Substitutions in a 64-residue minibinder against a Hint domain-containing protein

The target is the Hedgehog/Intein (Hint) domain-containing protein from Thalassovita.

Target sequence: MKPKTVRARRGGNVTKAPTEATFGILPGTQILTLDGALPVEVLSPGDKIITRSSGVAMLKGVECGYKTCETVRVRAGSLGHDRPGMDTILPSKQKILIRDWRAQALYNEPQKLIEAQNLIDGEYLRLQPAAQHMVFRLFFDEPQVIYADGLELDCATASIRMMA
Starting design (binder): MRRYREYLFRNRDGRRIILAVDTYREGDEPTMIAYVLEYSDDPELRRELKRLYNEALEEFLRQR

In silico complex, binder last:
């Protein structure tokens, strides 16, 4: 016997996600999951995502909407260790875990989370003017770094409060 | 305009998945957030959760 889906009545008390004007992920960006690399737009809450700190984490929530923002185009291979695996476009304030010479040279650290806009060099990482983009934001119960087109991206931890 | 929905699903073990979908405006732009309130690793529940989410997302995108 197959399980049944029961549609609940509308509730009125869900608290809005606490993070608003932050970074995100654009459609087509490939996220590494237990089911392989999948475009961010096909991920849903409950999916098992491969992450740096936990190995595997459950995707707690997805936020999407149109945002006007500047972006950075990252040339394939430009950030060390053949990363990203393809040309990748990120909102300018999206943080990337940098583990190549830049972290040591610029910040005197072996690795560091750095916003894409702070890595612009005019050739390999180029600023693109503000435009409207569909932006996805992935939420977990704790801080996570995910793999996106081979880049290590910081995901915001959202305090999503359960209703009652 | 804000619209909120909850979906309940009971599996063979009696556990339920609660997917919440909230559509609201962030500034002048419509935004949708969807999240799991309760979850298990049952493949049938995962499949149904994904189906419900995809339906909600498709509806949201049509309203643009």
């Amino acid at each position: 016997m197959k399980p049944k889906t029961v549609r609940a009545r509308r509730g009125g008390n869900v608290t809005k996600a606490p993070t608003e004007a932050t970074f995100g992920i654009l459609p087509g960006t490939q996220i590494l999951t237990l089911d392989g690399a999948l475009p961010v737009e096909v991920l849903s809450p409950g999916d098992k995502i491969i992450t740096r700190s936990s190995g595997v984490a459950m995707l707690k929530g997805v936020e999407c909407g149109y945002k006007t923002c500047e972006t950075v185009r990252v040339r394939a291979g430009s950030l060390g260790h053949d990363r990203p695996g393809m040309d990748t476009i990120l909102p300018s304030k999206q943080k990337i875990l940098i583990r190549d010479w830049r972290a040591q040279a610029l910040y005197n650290e072996p690795q560091k989370l750095i916003e894409a806009q702070n890595l612009i060099d005019g050739e390999y990482l180029r600023l693109q003017p503000a435009a409207q983009h569909m932006v996805f934001r992935l939420f977990f119960d704790e801080p996570q770094v995910i793999y996106a087109d081979g880049l290590e991206l910081d995901c915001a931890t959202a305090s999503i409060r359960m209703m009652a | 305009m804000r619209r909120y929905r909850e979906y309940l699903f009971r599996n063979r073990d009696g556990r339920r998945i609660i997917l919440a979908v909230d559509t609201y405006r962030e500034g002048d732009e419509p935004t949708m957030i969807a999240y799991v309130l309760e979850y298990s690793d049952d493949p049938e529940l995962r499949r149904e959760l994904k189906r419900l989410y995809n339906e909600a997302l498709e509806e949201f995108l049509r309203q643009r």

The structures here are computed models, and each outcome is a predicted change in binding, not a measured one.

1. The first design carried E26→Q, in the second strand of the binder. In the parent sequence, here the starting design, E26 formed a salt bridge with target K67 but also sat near target E63, another acid. The design is predicted to bind about as well as the parent sequence, which was kept. Q26 replaced the salt bridge with a hydrogen bond to K67, while binder M32 lost its packing against target C64. A likely reason for the even result is that the neutral side chain gave up an attraction and a repulsion together.

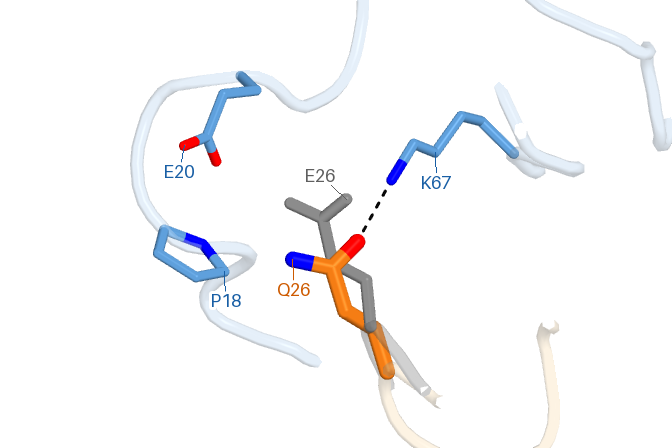
Close-up of E26→Q with the old binder laid onto the new pose: old side chain gray, new one orange, and target residues P18, E20 and K67 blue. Dashes in these pictures mark polar contacts in a single prediction; the discussion ignores those that don't recur across predictions.

2. Next came D13→R, in a loop of the binder. D13 had no lasting contact with the target, so this substitution reversed a charge away from the modelled interface. No real change in affinity is expected, and the parent sequence stayed as it was. R13 found no partner on the target either, which fits a position too remote for its charge to matter much.

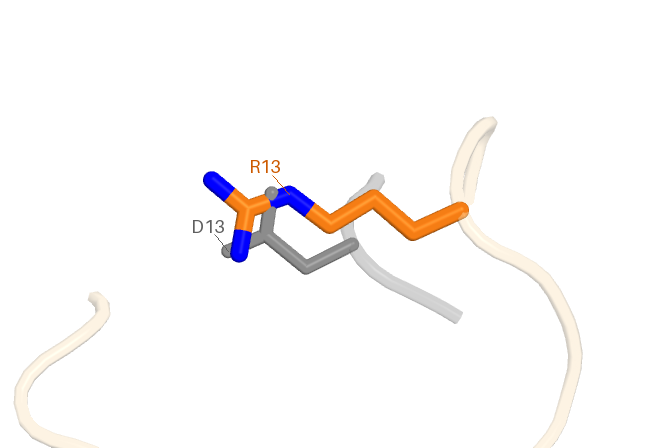
Close-up of D13→R, with no target residue close enough to be drawn.

3. R10→N changed a residue in the first strand. R10 made no consistent contact with the target in the parent sequence. The design is predicted to bind about equally well, so the substitution was not carried forward. N10 came into slight contact with target M1, and elsewhere binder R46 formed a salt bridge with target D47. Neither shift moved the prediction noticeably, perhaps because the side chain at position 10 has so little to do with the target.

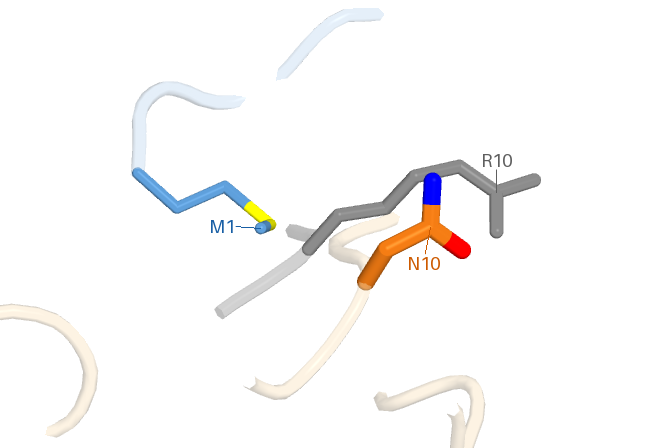
Close-up of R10→N with the old binder laid onto the new pose, and target residue M1 drawn.

4. L57→I swapped one aliphatic side chain for its isomer in the binder's helix. L57 had only light contact with target E41 and C64. Predicted binding is essentially unchanged, and the parent sequence was retained. I57 rested more firmly against C64, but the two side chains are equally greasy and equal in size, which probably explains why so little changed.

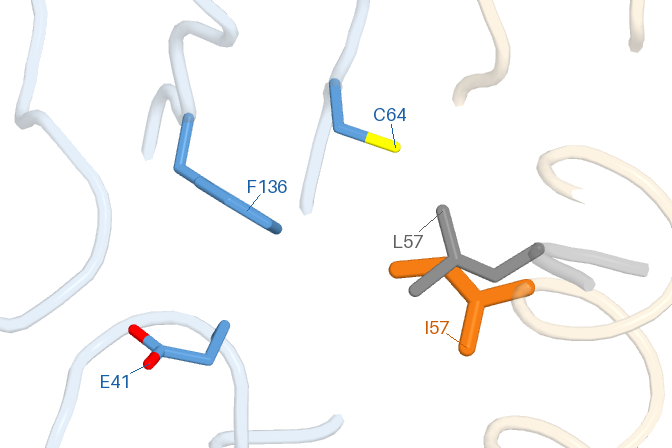
Close-up of L57→I, with target residues E41, C64 and F136 drawn.

5. L49→W put a large aromatic residue in the same helix. L49 had touched target P45 and G46 only lightly. This design is predicted to bind worse than the parent sequence, and it was dropped. W49 did pack against G46, and binder A34 gained a contact with P45, so the listed contacts do not explain the loss. One possibility is that the indole is simply too bulky for this spot.

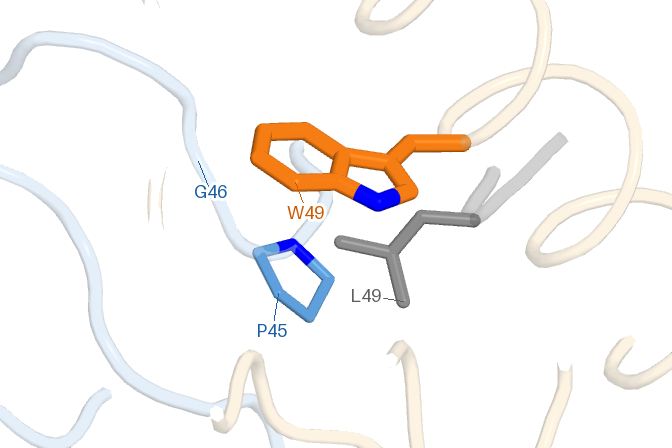
Close-up of L49→W, with target residues P45 and G46 drawn.

6. Y7→W exchanged one aromatic residue for a larger one in the first strand. Y7 had no dependable contact with the target. The design is expected to have much the same affinity, and the parent sequence was left alone. W7 just reached target T5. Around it, binder A34 gained packing on P45 and L57 on C64, while M32 lost its contact with C64 and Y39 its contact with G46. With the residue itself so lightly engaged, the extra aromatic surface probably had little to work on.

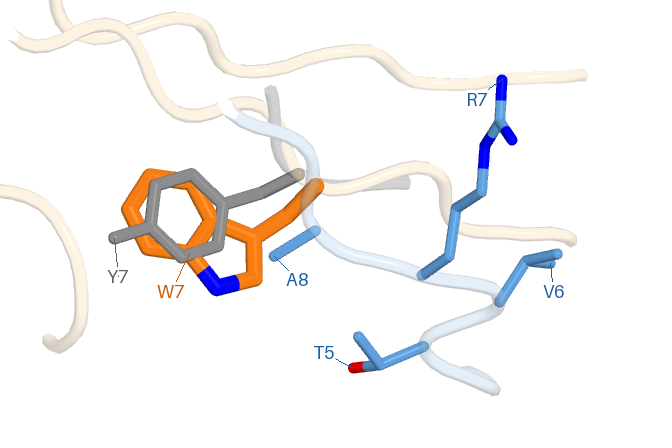
Close-up of Y7→W, with target residues T5, V6, R7 and A8 drawn.

7. R5→Q removed a positive charge from the first strand. R5 made no stable contact with the target in the parent sequence. Once more the prediction is for roughly equal binding, and the substitution was not kept. Q5 made no stable contact either. Target C64 exchanged one binder neighbor for another, gaining L57 and losing M32. The charge at position 5 seems to count for little in the model.

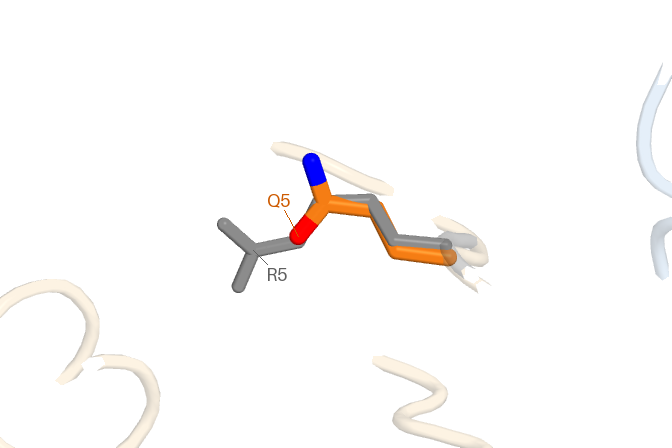
Close-up of R5→Q with the old binder laid onto the new pose, and no target residue close enough to be drawn.

8. Y35→E replaced an aromatic residue with an acid in the third strand, which pairs with the target. Y35 had packed against target V14 and I160. This design is predicted to bind better, and it became the new parent sequence. E35 lay against target K60 instead, while M32 lost its packing on C64 and Y39 its contact with G46. Since those losses are unlikely to help, the gain more plausibly comes from placing a negative charge beside a positively charged lysine.

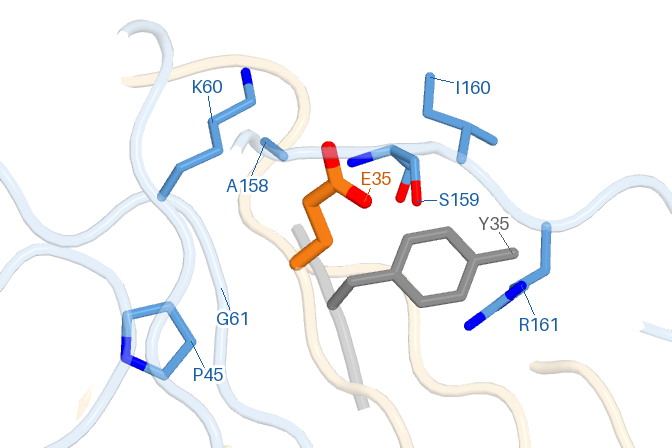
Close-up of Y35→E, with target residues P45, K60, G61, A158, S159, I160 and R161 drawn.

9. With E35 in place, A34→W was tried at the neighboring position. A34 is a small residue whose backbone pairs with that of target V62. The substitution is predicted to make binding far worse, and the parent sequence was kept. The model gave no trustworthy placement for this design, so there are no new contacts to interpret. A plausible reason is size: a bulky indole may not fit where a methyl group did, right beside the paired backbones.

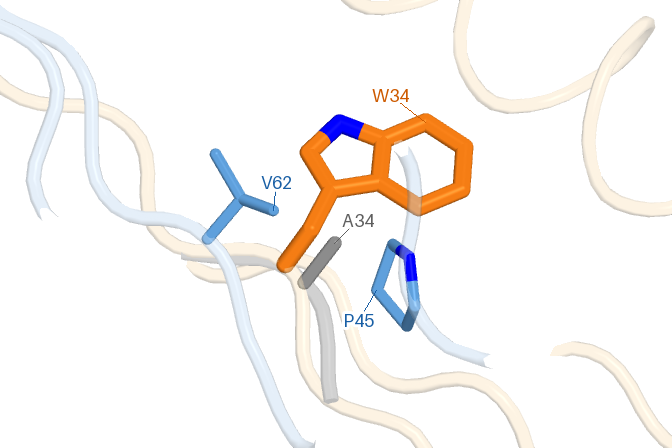
Close-up of A34→W, with target residues P45 and V62 drawn.

10. V36→L lengthened a hydrophobic side chain in the third strand. V36 packed on target P45 and K60, its backbone paired with that of K60, and it made a further backbone hydrogen bond to K60. The design is expected to enhance affinity, and V36→L joined Y35→E in the parent sequence. L36 kept the backbone pairing, lost the further bond, and packed on P45 and M58. Elsewhere Y24 reached target V14, Y39 packed on G46 again, and the E26 salt bridge moved from K67 to K16. The larger greasy side chain probably suits the hydrophobic surface of P45 and M58 better.

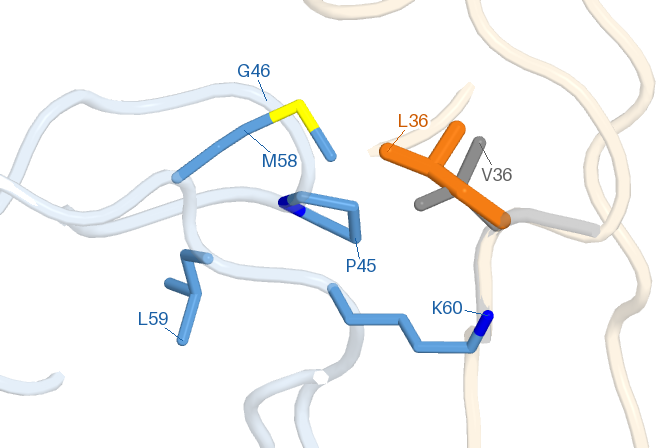
Close-up of V36→L, with target residues P45, G46, M58, L59 and K60 drawn.

11. Y39→R altered the loop that follows the third strand. Y39 packed its aromatic ring against target G46 and M58. The design is predicted to bind far worse, and the parent sequence was retained. R39 still lay on M58 but lost G46. Some polar contacts appeared, including hydrogen bonds from binder R46 and K50 to the target's backbone at G46 and V42, and E26 returned to K67; E6 lost its packing on R7, and Y24 its packing on V14. The likeliest cause is the loss of the aromatic ring in favor of a positive charge, in a region that also holds target K48.

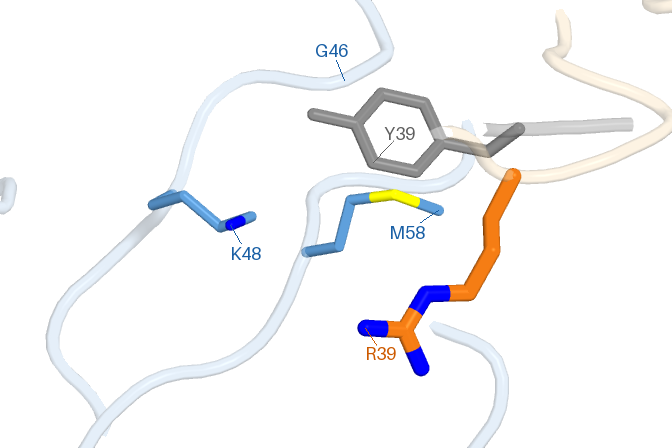
Close-up of Y39→R, with target residues G46, K48 and M58 drawn.

12. L36→M returned to the position changed two designs earlier. L36 packed on target P45 and M58 while its backbone paired with K60. The methionine is predicted to bind worse than leucine, so L36 stayed. M36 touched P45, M58 and also G46, and regained the additional backbone hydrogen bond to K60. Binder E35 gained a contact with S159, and Y39 lost G46. On paper this residue's own contacts look at least as good, so they do not account for the drop.

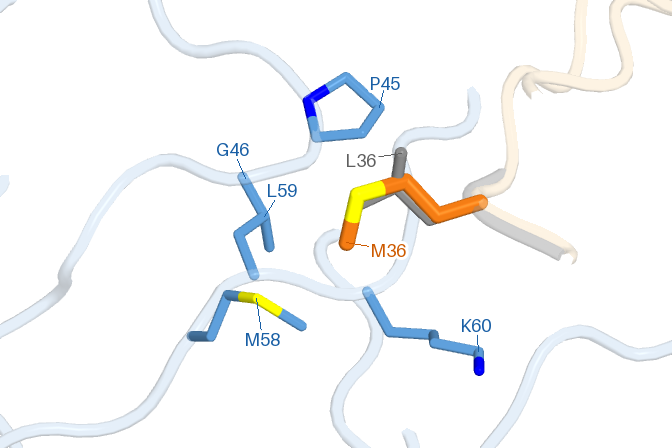
Close-up of L36→M, with target residues P45, G46, M58, L59 and K60 drawn.

13. R2→Q changed a loop residue near the binder's start. R2 paired through its backbone with target G11, and its side chain hydrogen-bonded to the backbone of N13, although it also sat close to target R9, another positive charge. The substitution is expected to reduce affinity, and R2 was kept. Q2 held none of these contacts. Y24 also lost V14, and E26 swapped its packing on K16 for a salt bridge with K67. The shorter, neutral side chain probably could not hold the R2 contacts, and escaping the nearby R9 did not make up for that.

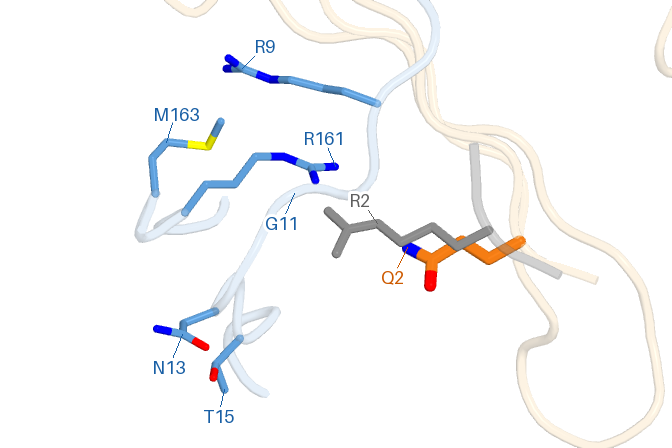
Close-up of R2→Q, with target residues R9, G11, N13, T15, R161 and M163 drawn.

14. K50→S shortened a charged side chain in the helix. K50 made a hydrogen bond to target S44 and a salt bridge with target D47. The design is predicted to bind about as well as the parent sequence, which was left unchanged. S50 only grazed S44. Binder R46 gained a hydrogen bond to the backbone of G46, while R2 lost its pairing with G11 and Y24 its contact with V14. The salt bridge with D47 appears to add little in the model, as might be expected of a charge pair exposed to water.

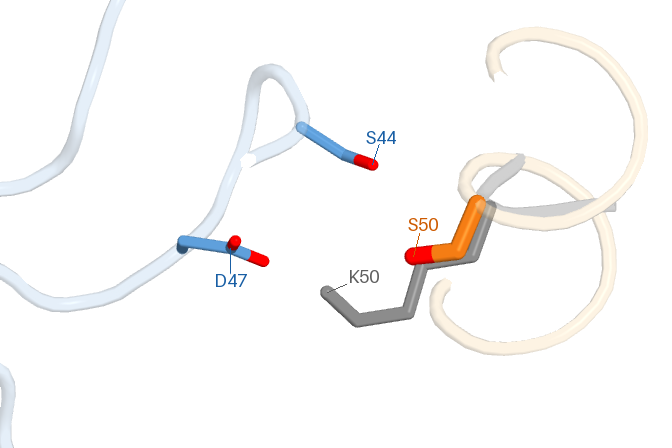
Close-up of K50→S, with target residues S44 and D47 drawn.

15. E29→R reversed a charge at the start of the third strand. E29 packed on target Y66 and K67, and its side chain hydrogen-bonded to T68, including the T68 backbone. The design is predicted to bind far worse, and E29 was retained. R29 had only loose contact with T19, Y66 and K67, and the bonds to T68 were gone. R2 also lost its pairing with G11, though E48 gained packing on P3. Putting a positive charge beside K67, where an acid had been, is the probable reason.

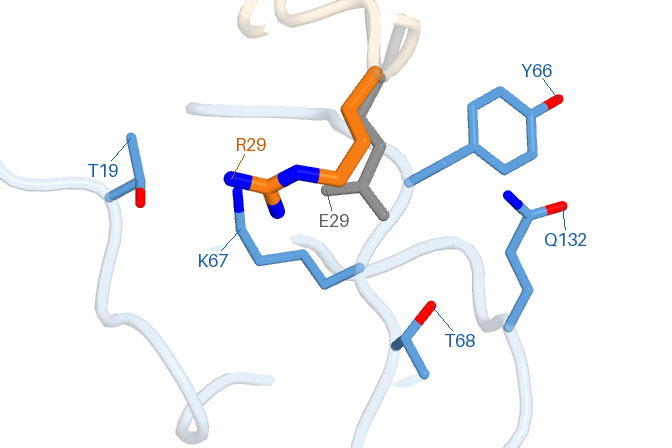
Close-up of E29→R, with target residues T19, Y66, K67, T68 and Q132 drawn.

16. K50→F revisited the helix position, this time with an aromatic residue. K50 still had its hydrogen bond to target S44 and its salt bridge with D47. Predicted affinity is again close to that of the parent sequence, which did not change. F50 made only glancing contact with S44. E35 picked up a contact with S159, and Y24 lost V14. Neither a small polar residue nor a large aromatic one shifted the prediction here, which suggests that this position is tolerant.

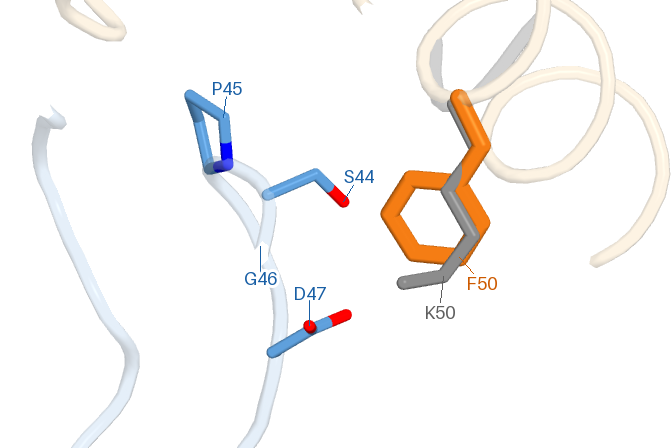
Close-up of K50→F, with target residues S44, P45, G46 and D47 drawn.

The best design is therefore the starting sequence with Y35→E + V36→L, predicted to bind far better than the start.

Best design (binder): MRRYREYLFRNRDGRRIILAVDTYREGDEPTMIAELLEYSDDPELRRELKRLYNEALEEFLRQR

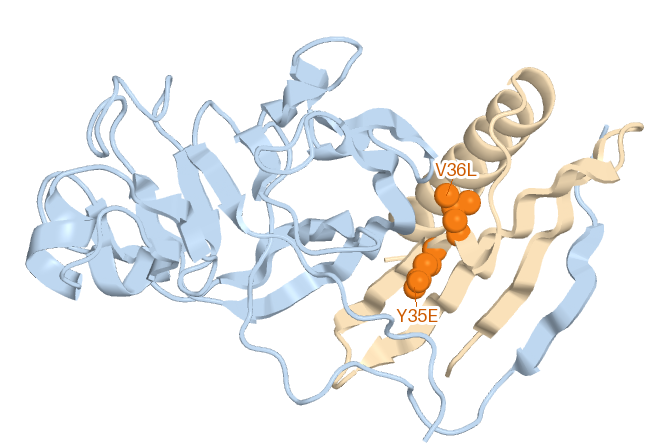
The whole complex of the best design, target pale blue and binder pale orange, with the side chains that differ from the start shown as orange spheres.

What does this target want from a binder? The predictions favor a third strand, roughly positions 29 to 36, that pairs with the target strand running through K60, V62, C64 and Y66. Along it, position 29 should stay acidic, close to K67 and T68. Position 34 should stay small, since tryptophan there was predicted to be very damaging. Position 35 favors an acid over tyrosine: in the best design E35 packs on K60 and forms a salt bridge with R161. Position 36 wants a hydrophobic side chain, with leucine favored over both valine and methionine, though the contacts do not show why methionine falls short.

Beyond that strand, position 39 favors tyrosine against G46 and M58, and arginine is best avoided. The target surface is rich in lysine and arginine, so added positive charge is a risk near K48 and K67. It is not a universal rule, because R2 is favored over glutamine despite lying near R9. In the helix, tryptophan at position 49 is disfavored, while position 50 accepted both serine and phenylalanine. Y53 and F60 also pack on the target, but they were never varied, so their importance is untested. Positions 5, 7, 10, 13, 26 and 57 each tolerated the single substitution tried, which makes them reasonable places to adjust other properties, with less expected effect on binding.